Target, a dCMP deaminase family protein: MSEKWDRRFLALAEHIAQWSKDPSTKTGAVIVDHNNRVVSVGYNGFPRGVEDTVERLENREVKYKIIVHCERNALLFAHASVEGCRLYTWPFMSCATCAAMVIQAGITEVVAPFSDNPRWIADFDLAKKLFFEARVRVRLLS

Starting binder, a nanobody (VHH): DVQLQESGGGLVQAGGSLRLSCAASGSIDDINIMGWWRQAPGKEREFVARIFNDGTIKLADSVKGRFTISIDSAENTLALQMNRLKPEDTAVYYCFAHGILTYWGQGTQVTVSS

The site comprised a target loop carrying Phe114, Asp116 and Pro118, a helix presenting Ile121, Asp125, Lys128, Lys129 and Phe132, and the chain end from Leu140 to Ser142. The binder's CDR3 lay against the helix, CDR2 reached the chain end, and framework aromatics covered the loop. Residues were numbered sequentially along each chain, not by an antibody scheme. Every structure and outcome below was computed rather than measured.

## Round 1: N32L+H98F+I100L

The N32L+H98F+I100L variant was predicted to engage the target less strongly than the parent sequence, here the starting binder. Binder Asn32 had grazed target Leu140, Ile100 had rested on Phe132, and His98 had touched Phe114 while hydrogen-bonding to Lys128. Phenylalanine cannot make that bond, but with three changes and no reliable pose, the cause remained open.

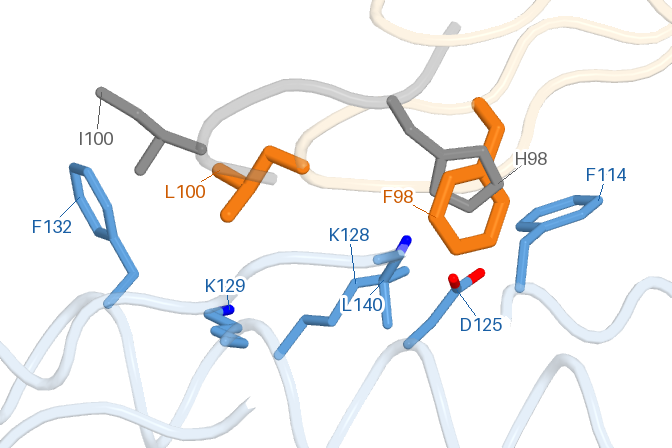
H98F+I100L near target Phe114, Lys128 and Phe132, with old side chains gray, new ones orange and target residues blue. In every panel, a dashed line is a polar contact in that particular model; the discussion ignores those that don't recur across predictions.

## Round 2: I100L

For I100L alone, predicted binding was weaker than that of the parent sequence. Ile100 in CDR3 had lain against target Phe132, and the leucine variant could not be placed with confidence. The two side chains are equally large and similarly hydrophobic, so shape may have mattered in this background.

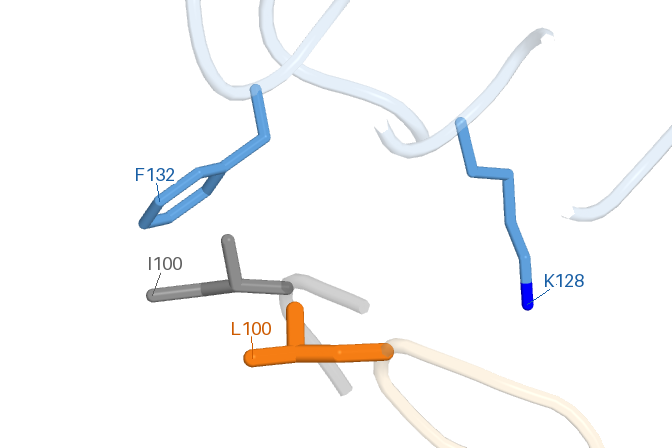
I100L beside target Lys128 and Phe132.

## Round 3: F52S

With F52S, modelled binding dropped. The ring of CDR2 Phe52 had covered target Leu141 and Ser142, and the variant had no dependable pose. Small, polar serine probably could not replace that broad nonpolar surface.

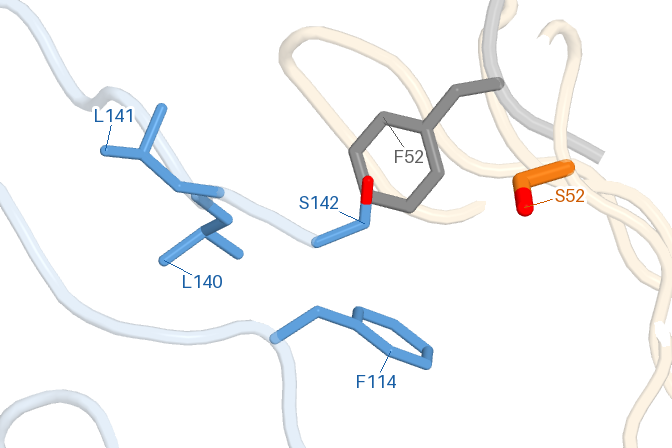
F52S near target Phe114, Leu140, Leu141 and Ser142.

## Round 4: T56I

Predicted affinity after T56I stood level with that of the parent sequence. CDR2 Thr56 had only brushed target Ser142, whereas the larger isoleucine settled against it, and binder Arg50 gained a salt bridge to target Asp116. These extra contacts brought no evident benefit, and the change was not kept.

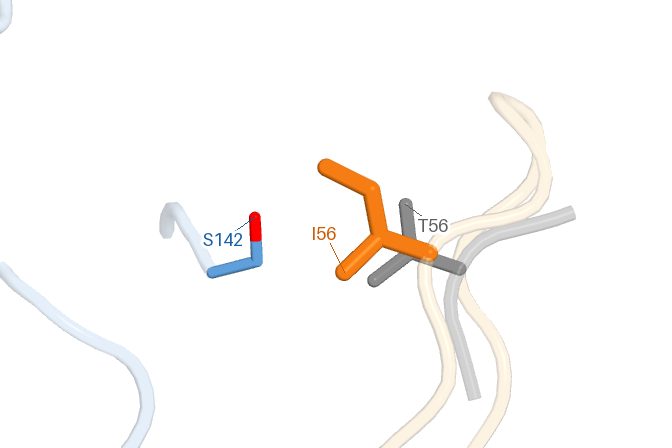
T56I beside target Ser142.

## Round 5: F52Y+F96V+T102Q

The F52Y+F96V+T102Q variant was expected to bind less strongly than the parent sequence. It added a hydroxyl to the binder's ring on target Leu141 and Ser142, removed the CDR3 ring on Phe114, and lengthened the side chain hydrogen-bonded to Asp125. Any of these could have been costly, and no trustworthy pose emerged.

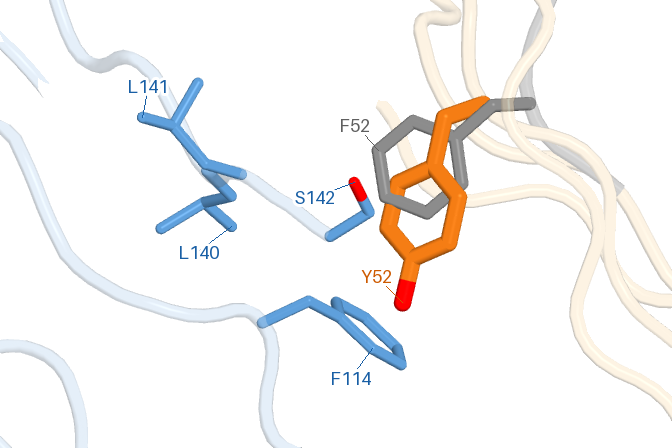
F52Y near target Phe114, Leu140, Leu141 and Ser142.

## Round 6: L101V

Computed binding of L101V was weaker than that of the parent sequence. CDR3 Leu101 had spanned target Lys129 and Phe132; a lysine's hydrocarbon stem can serve as a packing surface. The variant's placement was uncertain, but valine, shorter and branched near the backbone, plausibly fitted this patch less well.

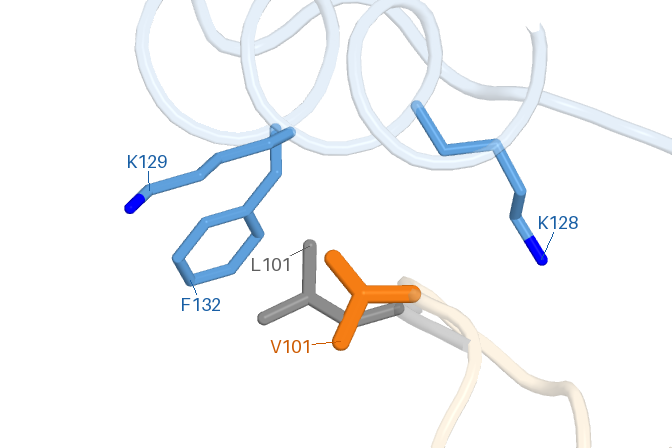
L101V, laid onto the parent's pose, near target Lys128, Lys129 and Phe132.

## Round 7: F52T+I100A+L101F

With F52T+I100A+L101F, predicted binding fell. The binder lost its ring on target Leu141 and Ser142, while its two residues on Phe132 became smaller and bulkier, respectively. Without a credible pose, these effects could not be separated.

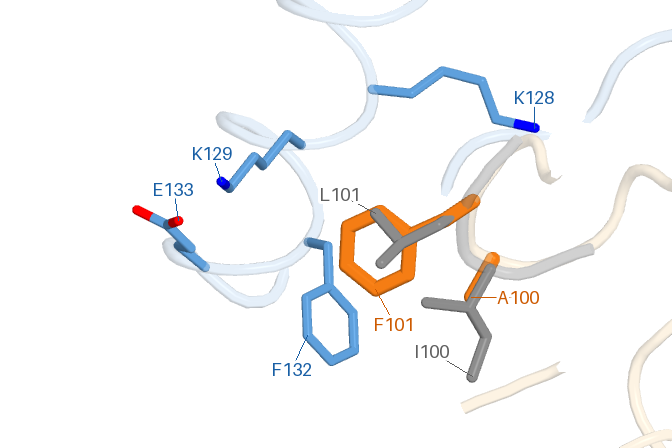
I100A+L101F, laid onto the parent's pose, near target Lys129 and Phe132.

## Round 8: I100P

Predicted affinity after I100P stood far above that of the parent sequence. Proline kept isoleucine's contact with target Phe132, while binder Phe47 newly reached target Phe114 and binder Phe52 reached Leu140. Proline restricts the backbone and may have held CDR3 in a shape that seated the whole binder better. This variant became the parent sequence.

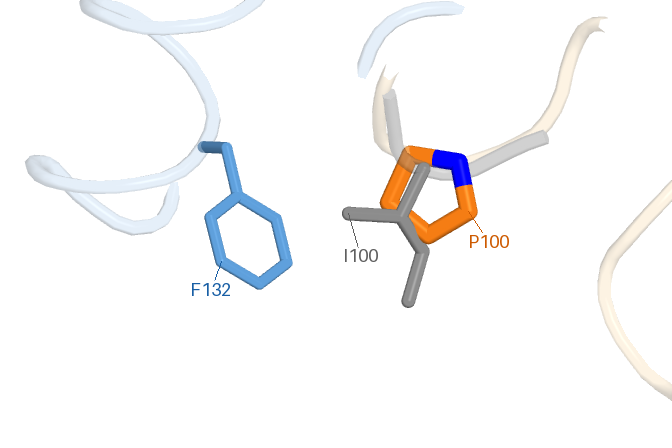
I100P beside target Phe132.

## Round 9: N32T+I33R+F52M

The N32T+I33R+F52M variant was predicted to engage the target far less strongly than the parent sequence. In CDR1, Asn32 had skimmed target Leu140 and Ile33 had lain on Phe114 and Leu140, while binder Phe52 had covered Leu140 through Ser142. A charge on this largely nonpolar patch, or the loss of the ring, might have been responsible, but no reliable pose was obtained.

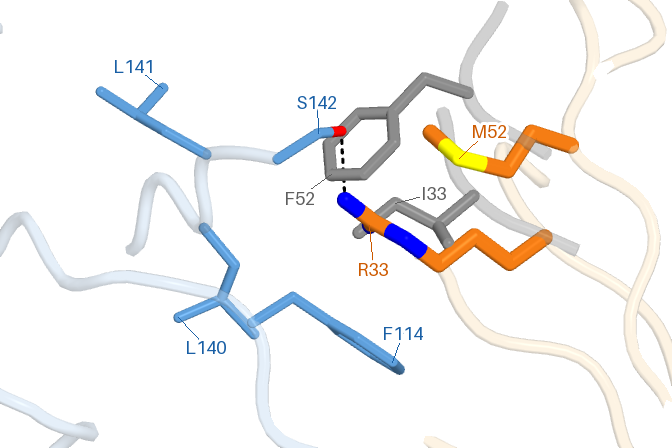
I33R+F52M near target Phe114, Leu140, Leu141 and Ser142.

## Round 10: T102R

For T102R, modelled binding was much weaker than that of the parent sequence. Binder Thr102 had touched and hydrogen-bonded to target Asp125; arginine formed a salt bridge there and also reached Ile121. Polar contacts appeared elsewhere, with target Asp116, Leu140 and Ser142, but binder Arg45, Phe47 and Phe52 lost their hold on target Ile121, Phe114 and Leu140, respectively. The long side chain may have shifted the binder, costing more in packing than charge pairing returned.

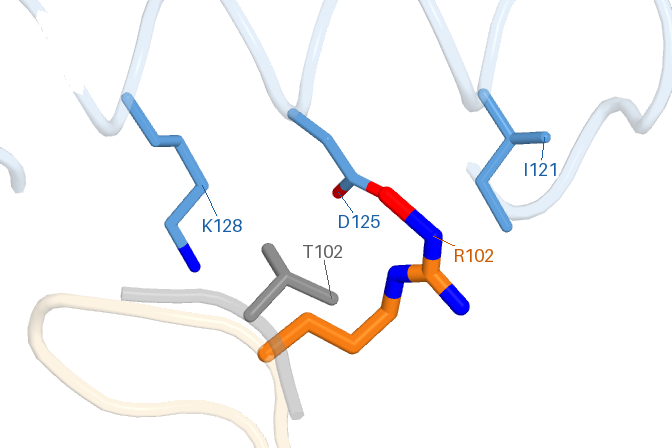
T102R near target Ile121, Asp125 and Lys128.

## Round 11: F52S+P100V+T102W

With F52S+P100V+T102W, computed binding dropped sharply. The binder gave up its ring on the target's chain end and its proline on Phe132, and a bulky indole replaced the hydroxyl bonded to Asp125. The pose was uncertain and the shares unknown, although F52S had already been unfavorable alone.

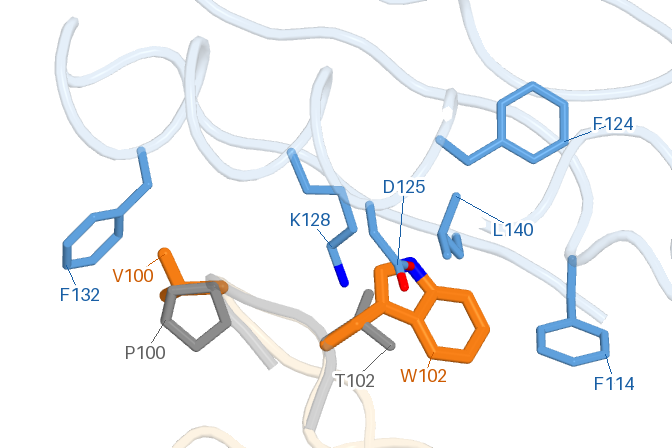
P100V+T102W, laid onto the parent's pose, near target Asp125, Lys128 and Phe132.

## Round 12: R50N+F96W+H98D

Predicted affinity after R50N+F96W+H98D stood above that of the parent sequence. Binder Asn50 and Trp96 both stayed on target Phe114, the tryptophan offering a broader ring. Binder Asp98 left Phe114, kept Leu140, and turned histidine's hydrogen bond with Lys128 into a salt bridge. Binder Trp37 and Lys58 gained contact with target Phe114, while binder Ile33 slipped off it and Phe52 left target Leu140. Charge pairing and aromatic packing were both plausible contributors, though neither was isolated. All three changes were carried forward.

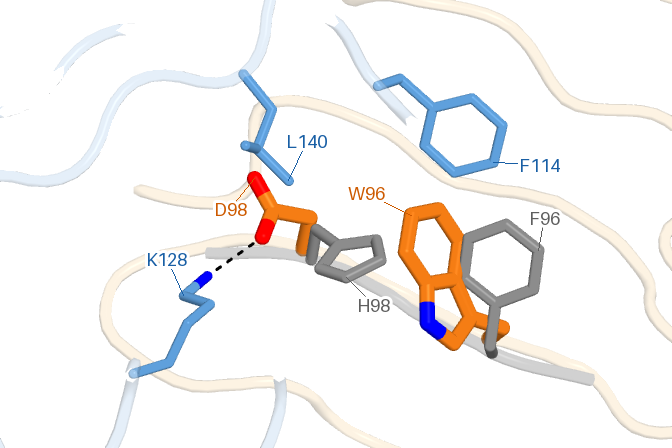
F96W+H98D near target Phe114, Lys128 and Leu140.

## Round 13: P100L

The P100L variant was expected to bind about as strongly as the parent sequence. Leucine lay on target Phe132 just as proline had. It had fared poorly in round 2, so the changes of round 12 may have made this position more tolerant. Proline was retained.

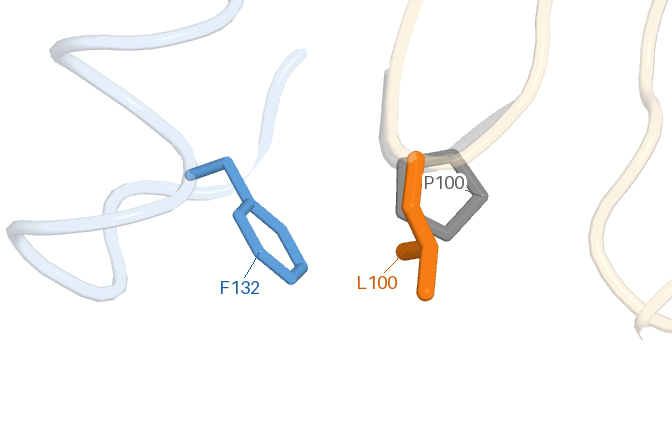
P100L beside target Phe132.

## Round 14: D29S+I31F+P100I

Modelled binding of D29S+I31F+P100I was on par with that of the parent sequence. CDR1 positions 29 and 31 made no lasting target contact before or after, and the restored Ile100 sat on target Phe132. Binder Asn32 gained a hydrogen bond to the target's Leu140 backbone, and Ile33 regained Phe114. Proline again seemed dispensable in this background, but the parent sequence stayed.

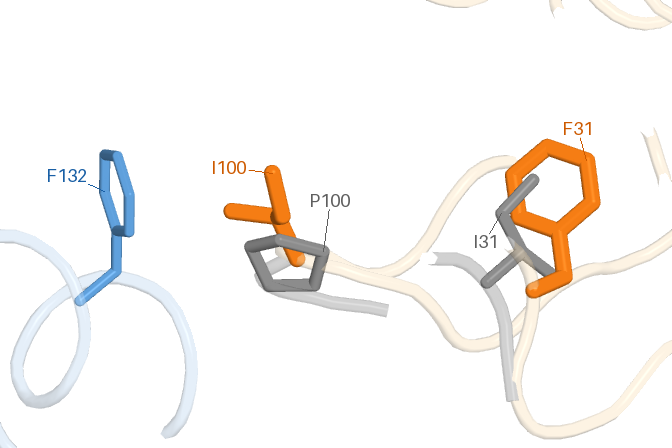
I31F+P100I, with target Phe132 drawn.

## Round 15: I33A+D54R+T56V

With I33A+D54R+T56V, predicted binding rose. CDR2 Asp54 had sat near the like-charged target Glu3, and arginine replaced that apparent repulsion with a salt bridge. Binder Val56 kept threonine's contact with target Ser142, while Ala33 gave up marginal contacts with Phe114 and Leu140. Binder Asn32 gained a hydrogen bond to the target's Leu140 backbone, and binder Lys58 left Phe114. The charge reversal was an appealing explanation, but it was never tried alone. All three changes entered the parent sequence.

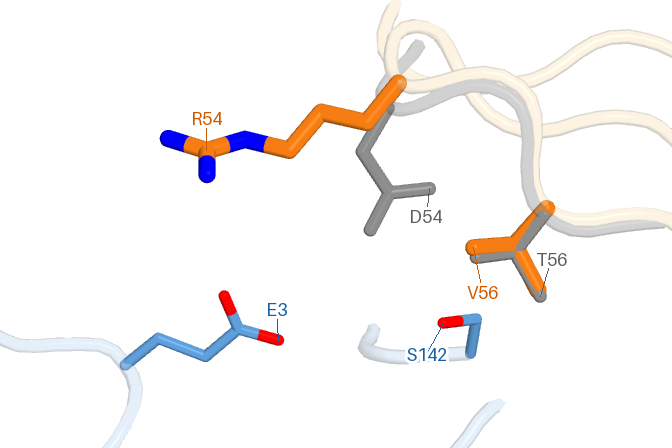
D54R+T56V near target Glu3 and Ser142.

## Round 16: G99D+L101I+T102L

Computed affinity after G99D+L101I+T102L stood far below that of the parent sequence. Binder Gly99 and Leu101 had hydrogen-bonded to target Lys128 through their backbones, Leu101 had covered Lys129 and Phe132, and Thr102 had bonded to Asp125. Leucine cannot supply threonine's hydroxyl, and the other changes may have distorted the loop, though no dependable pose was available to show this.

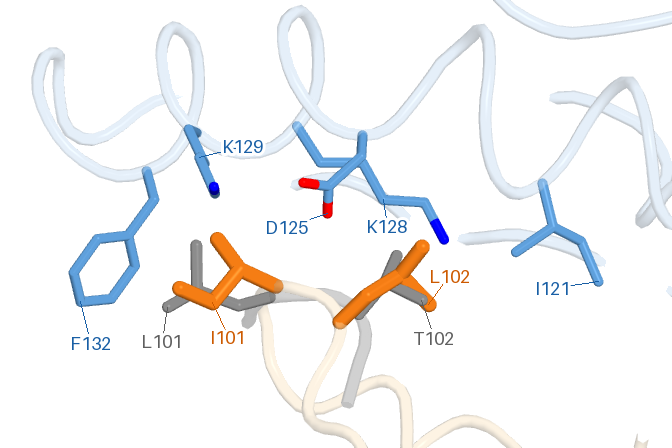
L101I+T102L near target Asp125, Lys128, Lys129 and Phe132.

## What the target wanted

The best design came from round 15, carried I33A+R50N+D54R+T56V+F96W+H98D+I100P, and was predicted to bind far more strongly than the starting binder, with a confidently modelled interface.

Final sequence: DVQLQESGGGLVQAGGSLRLSCAASGSIDDINAMGWWRQAPGKEREFVANIFNRGVIKLADSVKGRFTISIDSAENTLALQMNRLKPEDTAVYYCWADGPLTYWGQGTQVTVSS

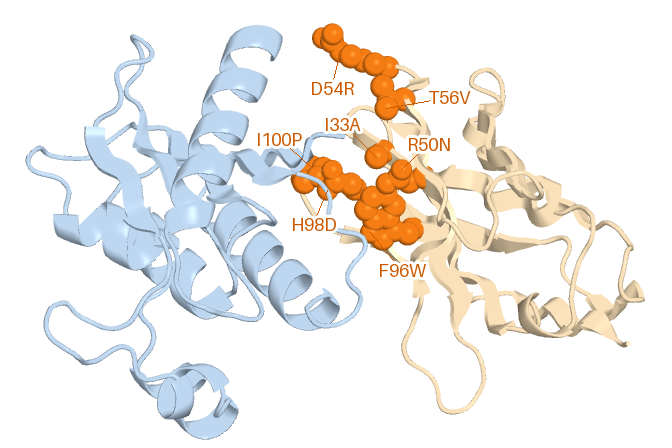
The final complex, with the target pale blue, the binder pale orange and side chains that differ from the start as orange spheres.

The predictions favored aromatic cover around target Phe114, supplied by binder Trp37, Phe47, Phe52 and Trp96, with Phe52 also lying on Leu141 and Ser142. Along the target helix, they favored binder Leu101 on Lys129 and Phe132, small, polar Thr102 on Asp125, and a nonpolar residue at position 100 on Phe132. Proline there helped greatly at first, although leucine and isoleucine later kept pace. Binder Gly99 held target Lys128 through its backbone, and binder Trp104, never varied, met Ile121 and Asp125.

The final design also paired opposite charges: binder Asp98 with target Lys128, binder Arg54 with target Glu3, and the original binder Lys58 with target Asp116. The first two arrived within groups of changes, so their individual worth remained uncertain.

The predictions argued against shrinking binder Phe52 or Leu101 and against enlarging Thr102, even to gain a salt bridge. Every variant that replaced one of these three residues was predicted to bind more weakly than its parent.